Biochemist: The target is a zinc finger CHC2-type domain-containing protein from [Eubacterium] siraeum, possibly just one domain of it: MSFSKSKPSNYVTKEQIERARNVDMVEFLERTEGFSVKKSGNGYRCDVHDSLFITNDRKGWYWNSRDEGGNNAIAFCMKIYGQSFTEAVKSLCGDI

The starting binder is a nanobody: EVQLVESGGGLVQAGGSLRLSCVASGITSSLFGMAWYRQPPGNERDWVATIRHLRTEYADSVKGRFTVSRDNAKNTLYLQMNSLEPEDTATYYCWDMYREIWGQGTLVTVSS

The two are predicted to dock like this:
């Protein structure tokens, strides 16, 4: 197609958003932050940050010491990493 | 194609400083976790430092002398090396933890 190196588009597809929404938070944190995450009650907790809770479906999270939470990894990237929505979705999808 | 390219290696006298860069090209997204490793001549590749969004870690042998940092806007990882010793002589590699890819390496030689 065009030889132009695409400028970052502020557009992401519905499919990319859905993939990013369904990222497994436990695997994500283990892979990207190296956290050891273990079953605790009706969810999961990080061994290094025991105030960070992951819901039983492995998608939602709440970080008590930061008073931050979200329903998916997109929210985590936005609130904790400071990424824009588009940046978060693209990062979490990994591939085109 | 995602590629990591290290640069900034060279010859430096003991006690000197050097800054290495690792540029990630061909990516469409931000970097999550990155690491520096080094391979001394004739030896195994040893871990040096890791930088993630939420924490940074160093091998004991480099603590206080090396600093890892990054510029997410440029997708570039840096290693500032101070108080270099002959034992720091190695090929230095960057590692993208999420994509599990290595750079090609940059040689650092520290002369006494």
């Amino acid at each position: 197609m065009s030889f132009s190196k695409s400028k970052p588009s502020n557009y992401v597809t519905k499919e990319q958003i859905e993939r990013a929404r369904n990222v497994d938070m436990v695997e994500f944190l283990e892979r990207t932050e190296g956290f050891s995450v273990k079953k605790s009650g009706n969810g999961y907790r990080c061994d290094v940050h025991d105030s960070l809770f992951i819901t039983n479906d492995r998608k939602g999270w709440y970080w008590n010491s930061r008073d931050e939470g979200g329903n998916n990894a997109i929210a985590f990237c936005m609130k904790i990493y400071g990424q824009s929505f588009t940046e978060a979705v693209k990062s979490l999808c990994g591939d085109i | 194609e995602v590629q990591l390219v290290e640069s900034g290696g060279g010859l430096v006298q003991a006690g000197g400083s050097l800054r290495l860069s690792c540029v990630a090209s061909g990516i469409t997204s931000s970097l999550f976790g990155m690491a520096w490793y080094r391979q001394p001549p004739g030896n195994e590749r040893d871990w040096v430092a890791t930088i993630r969004h939420l924490r940074t870690e160093y091998a004991d042998s480099v603590k206080g002398r090396f600093t890892v940092s990054r510029d997410n806007a440029k997708n570039t990882l840096y290693l500032q090396m101070n108080s270099l010793e002959p034992e720091d002589t190695a090929t230095y590699y960057c590692w993208d933890m999420y994509r599990e890819i290595w750079g090609q390496g940059t040689l650092v030689t520290v002369s006494s």

How does it sit?

Structural biologist: The complexes are modelled and the outcomes predicted from them, so nothing here is measured. Numbering runs sequentially along each chain, without an antibody scheme.

In CDR1, the binder's F32 nestles among target F28, T32, C77, Y81, S91 and L92. In CDR2, R52 and R55 hydrogen-bond to the target backbone around E33, while L54 lies against target E33, F35 and W63. From CDR3, Y98 meets target R31 and T32.

Biochemist: What does R52→L do in CDR2?

Structural biologist: It scores far below the start. Arginine donates hydrogen bonds to the backbone of target T32 and E33, which leucine's side chain cannot do. That may be the cause, though the variant cannot be placed reliably.

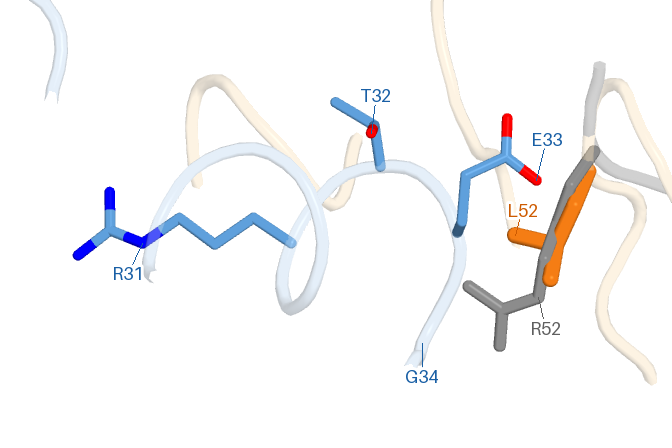
R52→L, with the old side chain gray, the new one orange, and target R31, T32, E33 and G34 blue. In every panel, a dashed line is a polar contact in that particular model; a bond that most other predictions lack is treated as absent in the text.

Biochemist: And L54→M in CDR2 together with Y98→T in CDR3?

Structural biologist: The modelled interface deteriorates sharply, leaving no dependable pose. Both original residues supply packing, L54 around target F35 and W63, and Y98 against target T32. This step cannot separate their effects.

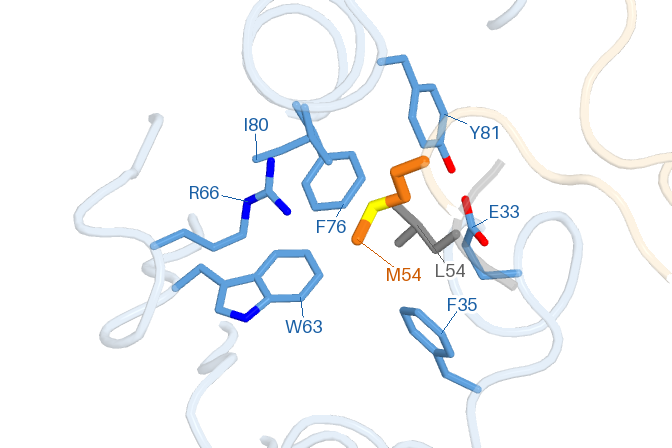
L54→M near target E33, F35, W63 and Y81.

Biochemist: What about G33→R in CDR1?

Structural biologist: It falls far below the start. Glycine only grazes target T32, and with arginine the binder's placement is uncertain. There is probably too little room for a long, charged side chain.

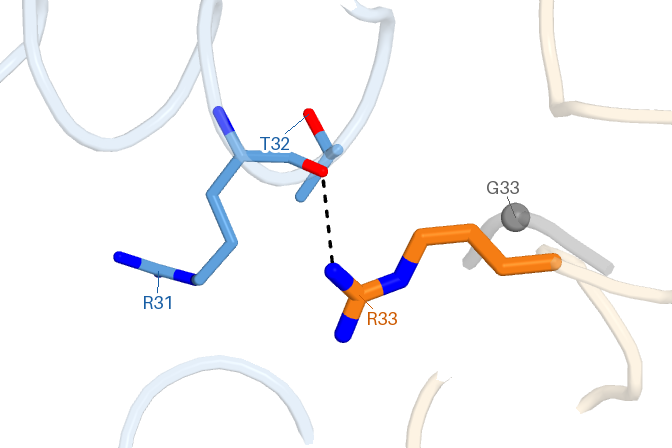
G33→R beside target R31 and T32.

Biochemist: How does E100→Q fare in CDR3?

Structural biologist: The modelled interface improves, and this becomes the working design. Glutamate has no consistent target contact, while glutamine brushes target R31. So faint a contact does not really explain the gain.

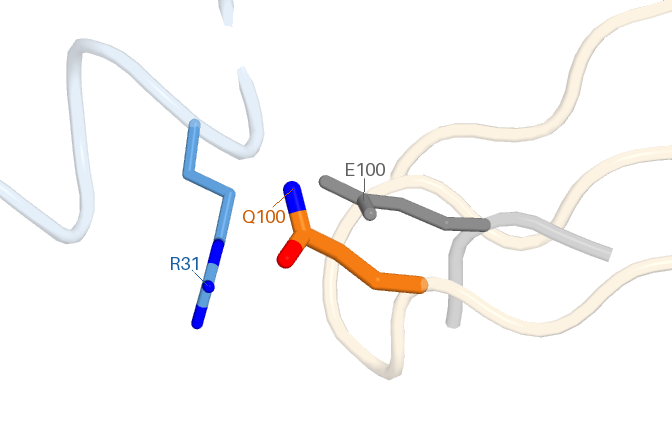
E100→Q beside target R31.

Biochemist: And M97→P in the same loop?

Structural biologist: That scores above the working design and is kept. Either residue only skims target R31, but the binder's R52 gains a hydrogen bond to that residue's backbone. Proline restricts its own backbone, so it may help indirectly by shaping the loop.

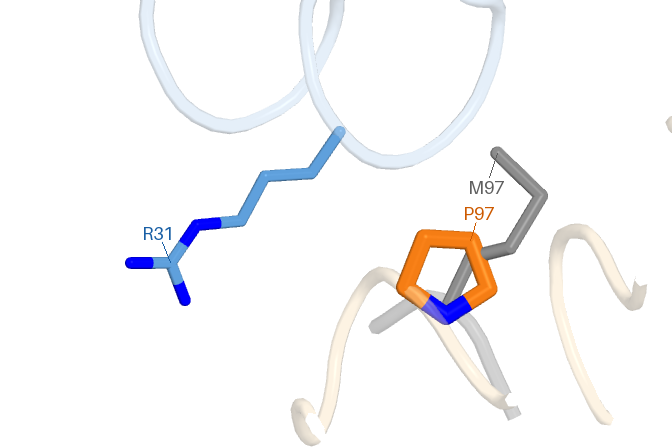
M97→P near target R31.

Biochemist: What happens with R55→V in CDR2?

Structural biologist: The modelled interface deteriorates, so arginine stays. Its hydrogen bonds to the backbone of target E33 and G34 give way to a glancing contact with E33. Valine is short and has no side-chain donor, which plausibly explains the loss.

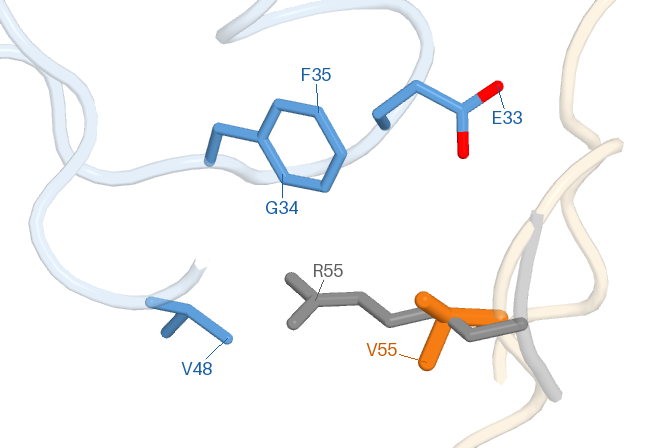
R55→V with target E33, G34, F35 and V48.

Biochemist: Back in CDR3, what about P97→I?

Structural biologist: It scores below the working design and is dropped. Position 97 still just skims target R31, but the binder's Y98 loses its packing against target L92, and Q100 loses the hydrogen bond and packing it now has with target R31. That fits the idea that proline positions its neighbours.

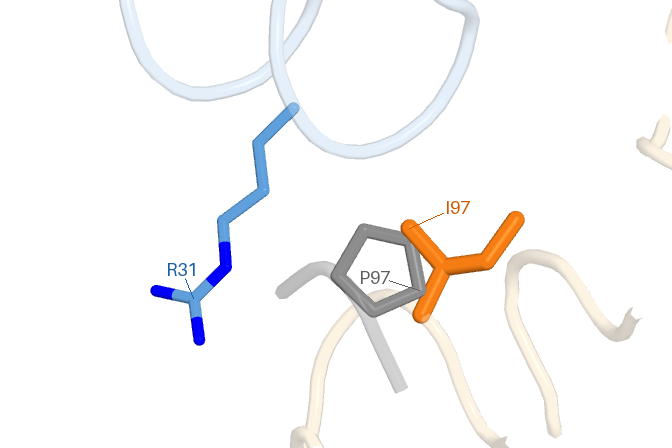
P97→I near target R31.

Biochemist: What does F32→W do in CDR1?

Structural biologist: The modelled interface deteriorates badly, and phenylalanine stays. Its ring occupies the largely hydrophobic pocket lined by target F28, C77, Y81 and L92. Tryptophan may be too bulky, though there is no trustworthy pose to inspect.

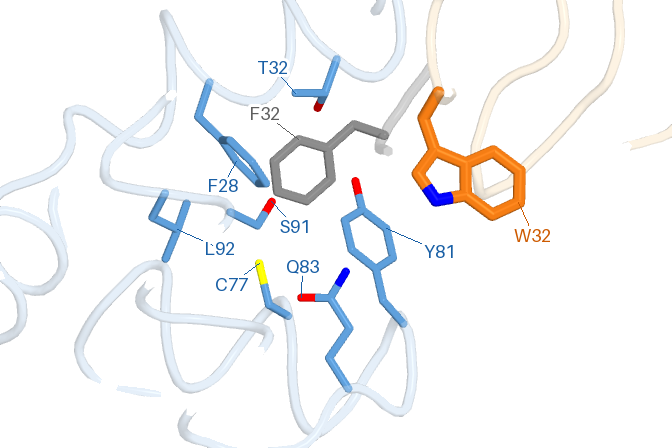
F32→W among target F28, T32, C77, Y81 and L92.

Biochemist: And nearby, S30→I?

Structural biologist: That scores below the working design, so serine remains. The backbone hydrogen bond to target S91 survives, while over in CDR2, L54 loses its backbone bond to target E33. The local contacts offer no clear explanation.

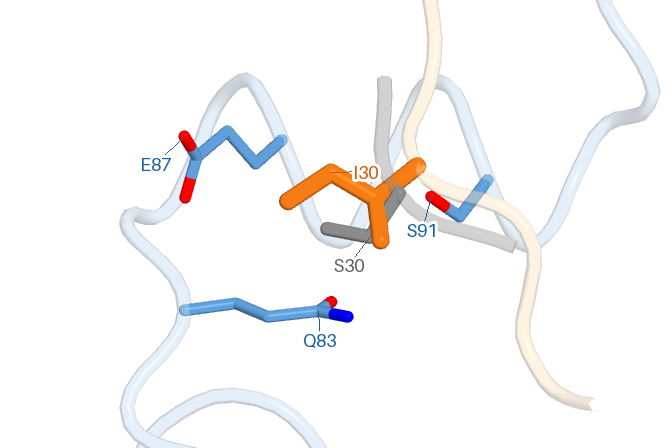
S30→I with target Q83, E87 and S91.

Biochemist: How about R55→I in CDR2?

Structural biologist: It lands far below the working design and is discarded. Like valine, isoleucine gives up the hydrogen bonds to target E33 and G34 and hardly reaches E33. This stretch of target backbone seems to favor a donor over a branched hydrocarbon.

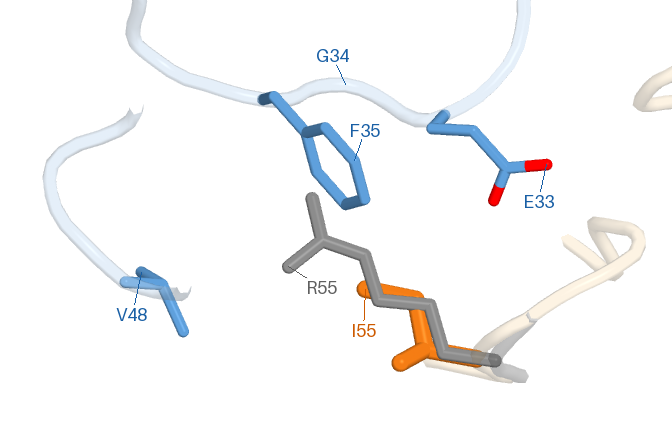
R55→I with target E33, G34, F35 and V48.

Biochemist: What comes of F32→R in CDR1?

Structural biologist: A steep deterioration, so the working design stands. The binder has no reliable placement, presumably because burying a charge near target F28 and L92 is costly where a nonpolar ring fits well.

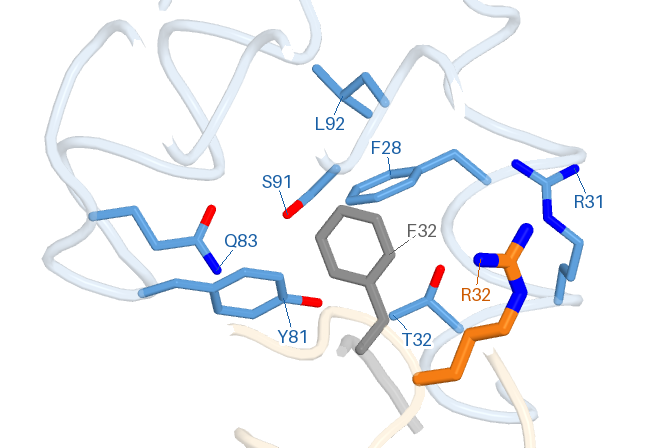
F32→R among target F28, T32, Y81 and L92.

Biochemist: And H53→M in CDR2?

Structural biologist: The modelled interface improves greatly, and methionine is carried forward. Both residues rest against target Y81, so the partner is unchanged. A flexible, nonpolar side chain with a polarizable sulfur may fit that aromatic ring better than the more polar histidine.

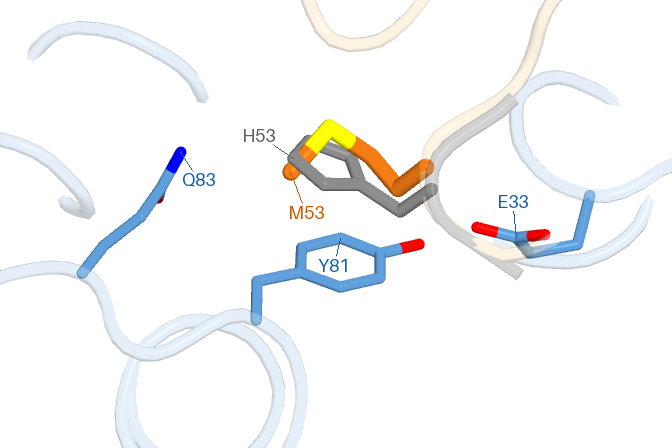
H53→M with target E33, Y81 and Q83.

Biochemist: What about S29→Y and G33→S together in CDR1?

Structural biologist: The pair scores above the working design, and both are kept. Y29 retains serine's packing against target K90 and S91 and spreads onto G94 and D95, giving up a hydrogen bond to D95. The binder's S33 adds a hydrogen bond to the backbone of target T32.

Elsewhere, binder T28 gains a hydrogen bond to target K90 and packing against D95, and binder R99 bonds to the backbone of target S91. Binder S30 loses its bond to target E87. Neither substitution can take the credit alone.

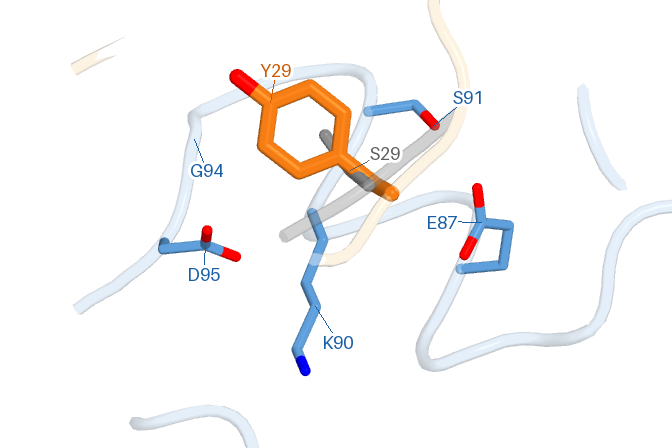
S29→Y with target K90, S91, G94 and D95.

Biochemist: How does Q100→D do in CDR3?

Structural biologist: It scores about the same, and glutamine stays. Aspartate loses the hydrogen bond and packing with target R31 and finds no steady partner, despite its opposite charge. Those contacts appear dispensable in this design.

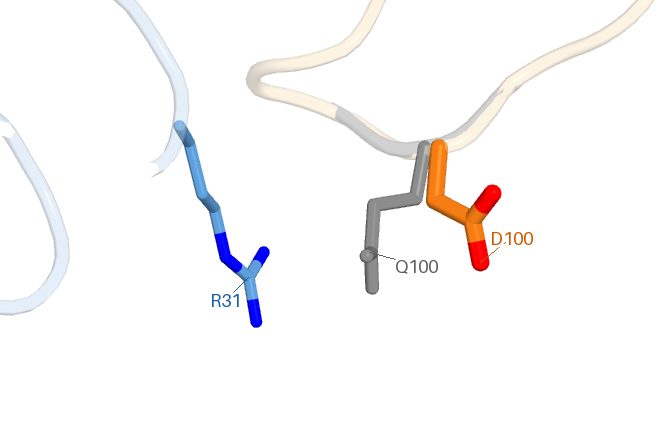
Q100→D beside target R31.

Biochemist: And L54→M on its own, in CDR2?

Structural biologist: The modelled interface is essentially unchanged, so leucine remains. Methionine covers the same target residues, E33, W63, I80 and Y81, without the backbone hydrogen bond to E33. This points to Y98→T as the likelier problem in the earlier pair, although the surrounding design has since changed.

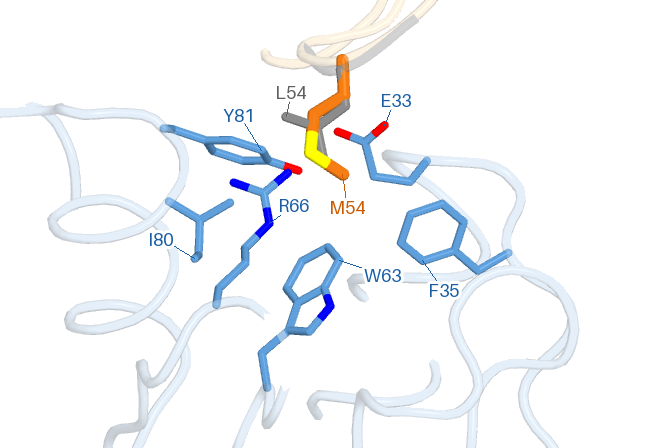
L54→M among target E33, W63, I80 and Y81.

Biochemist: Then what does Y98→F do in CDR3?

Structural biologist: It comes out about level and is not adopted. Phenylalanine keeps the packing against target F28, T32 and L92 and the backbone hydrogen bond to target R31. Only the bond to the target's L92 backbone goes, suggesting that the ring matters more than the hydroxyl.

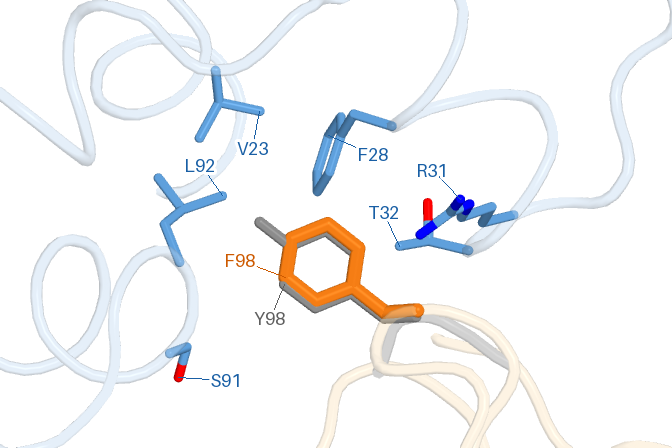
Y98→F with target F28, R31, T32 and L92.

Biochemist: What about L54→Y in CDR2 with Y98→W in CDR3?

Structural biologist: There is little change, and the working design stands. Y54 leaves target E33, W63 and I80, but stays against Y81 and hydrogen-bonds to its backbone. W98 keeps tyrosine's hydrogen bonds and extends its packing to target V23, E27 and R31, while no longer lying against L92.

Binder R55 gains a salt bridge to target E33 but loses its packing against F35, and binder R99 bonds to the backbone of target K90. Gains and losses may cancel, or each substitution may be neutral.

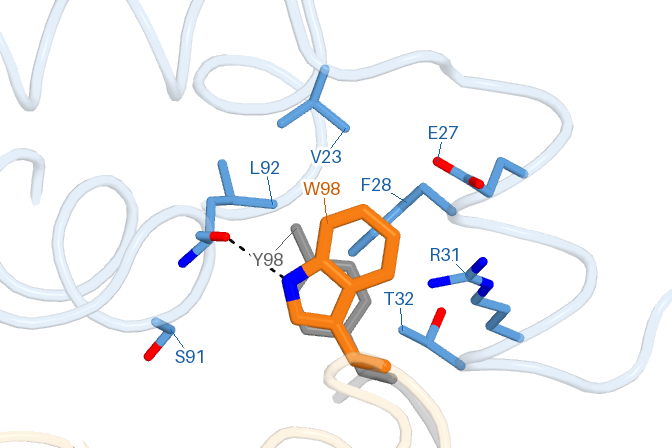
Y98→W among target V23, E27, F28, R31 and T32.

Biochemist: And S33→A in CDR1?

Structural biologist: The modelled interface holds steady, and serine is retained. Alanine only brushes target T32, so serine's hydrogen bond there seems unnecessary. That hints that Y29 drives the earlier paired gain, but either small side chain at binder position 33 might also improve on glycine.

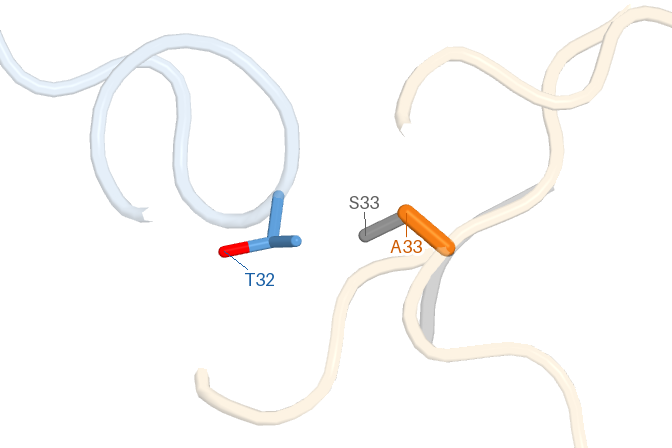
S33→A beside target T32.

Biochemist: Which design comes out best overall?

Structural biologist: The one carrying S29→Y, G33→S, H53→M, M97→P and E100→Q: EVQLVESGGGLVQAGGSLRLSCVASGITYSLFSMAWYRQPPGNERDWVATIRMLRTEYADSVKGRFTVSRDNAKNTLYLQMNSLEPEDTATYYCWDPYRQIWGQGTLVTVSS

It scores far above the start, and its interface is predicted with confidence.

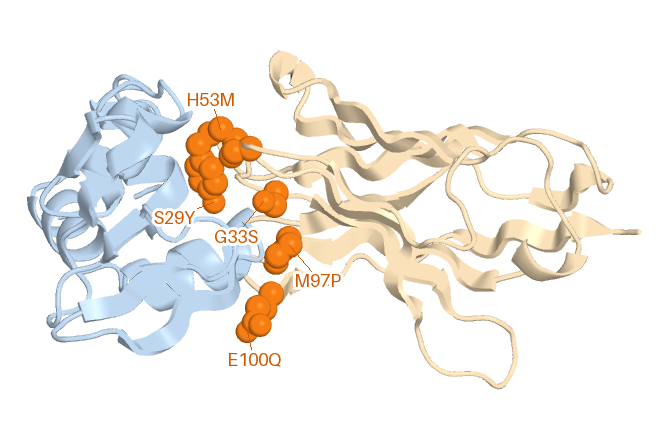
The final complex, with the target pale blue, the binder pale orange and the side chains that differ from the start as orange spheres.

Biochemist: So what does this target want from a binder?

Structural biologist: The predictions favor phenylalanine at binder position 32, in the pocket around target F28, Y81 and L92, and arginines at 52 and 55 to bond with the target backbone around E33. They favor methionine at 53 against target Y81, and accept leucine or methionine at 54 and an aromatic ring at 98. At the edges, they favor tyrosine at 29 together with a small residue at 33, proline at 97, and glutamine over glutamate at 100, where aspartate also serves.

The binder changes they argue against are tryptophan or arginine at 32, arginine at 33, branched hydrocarbons at 52 or 55, isoleucine at 30 or 97, and probably losing the ring at 98.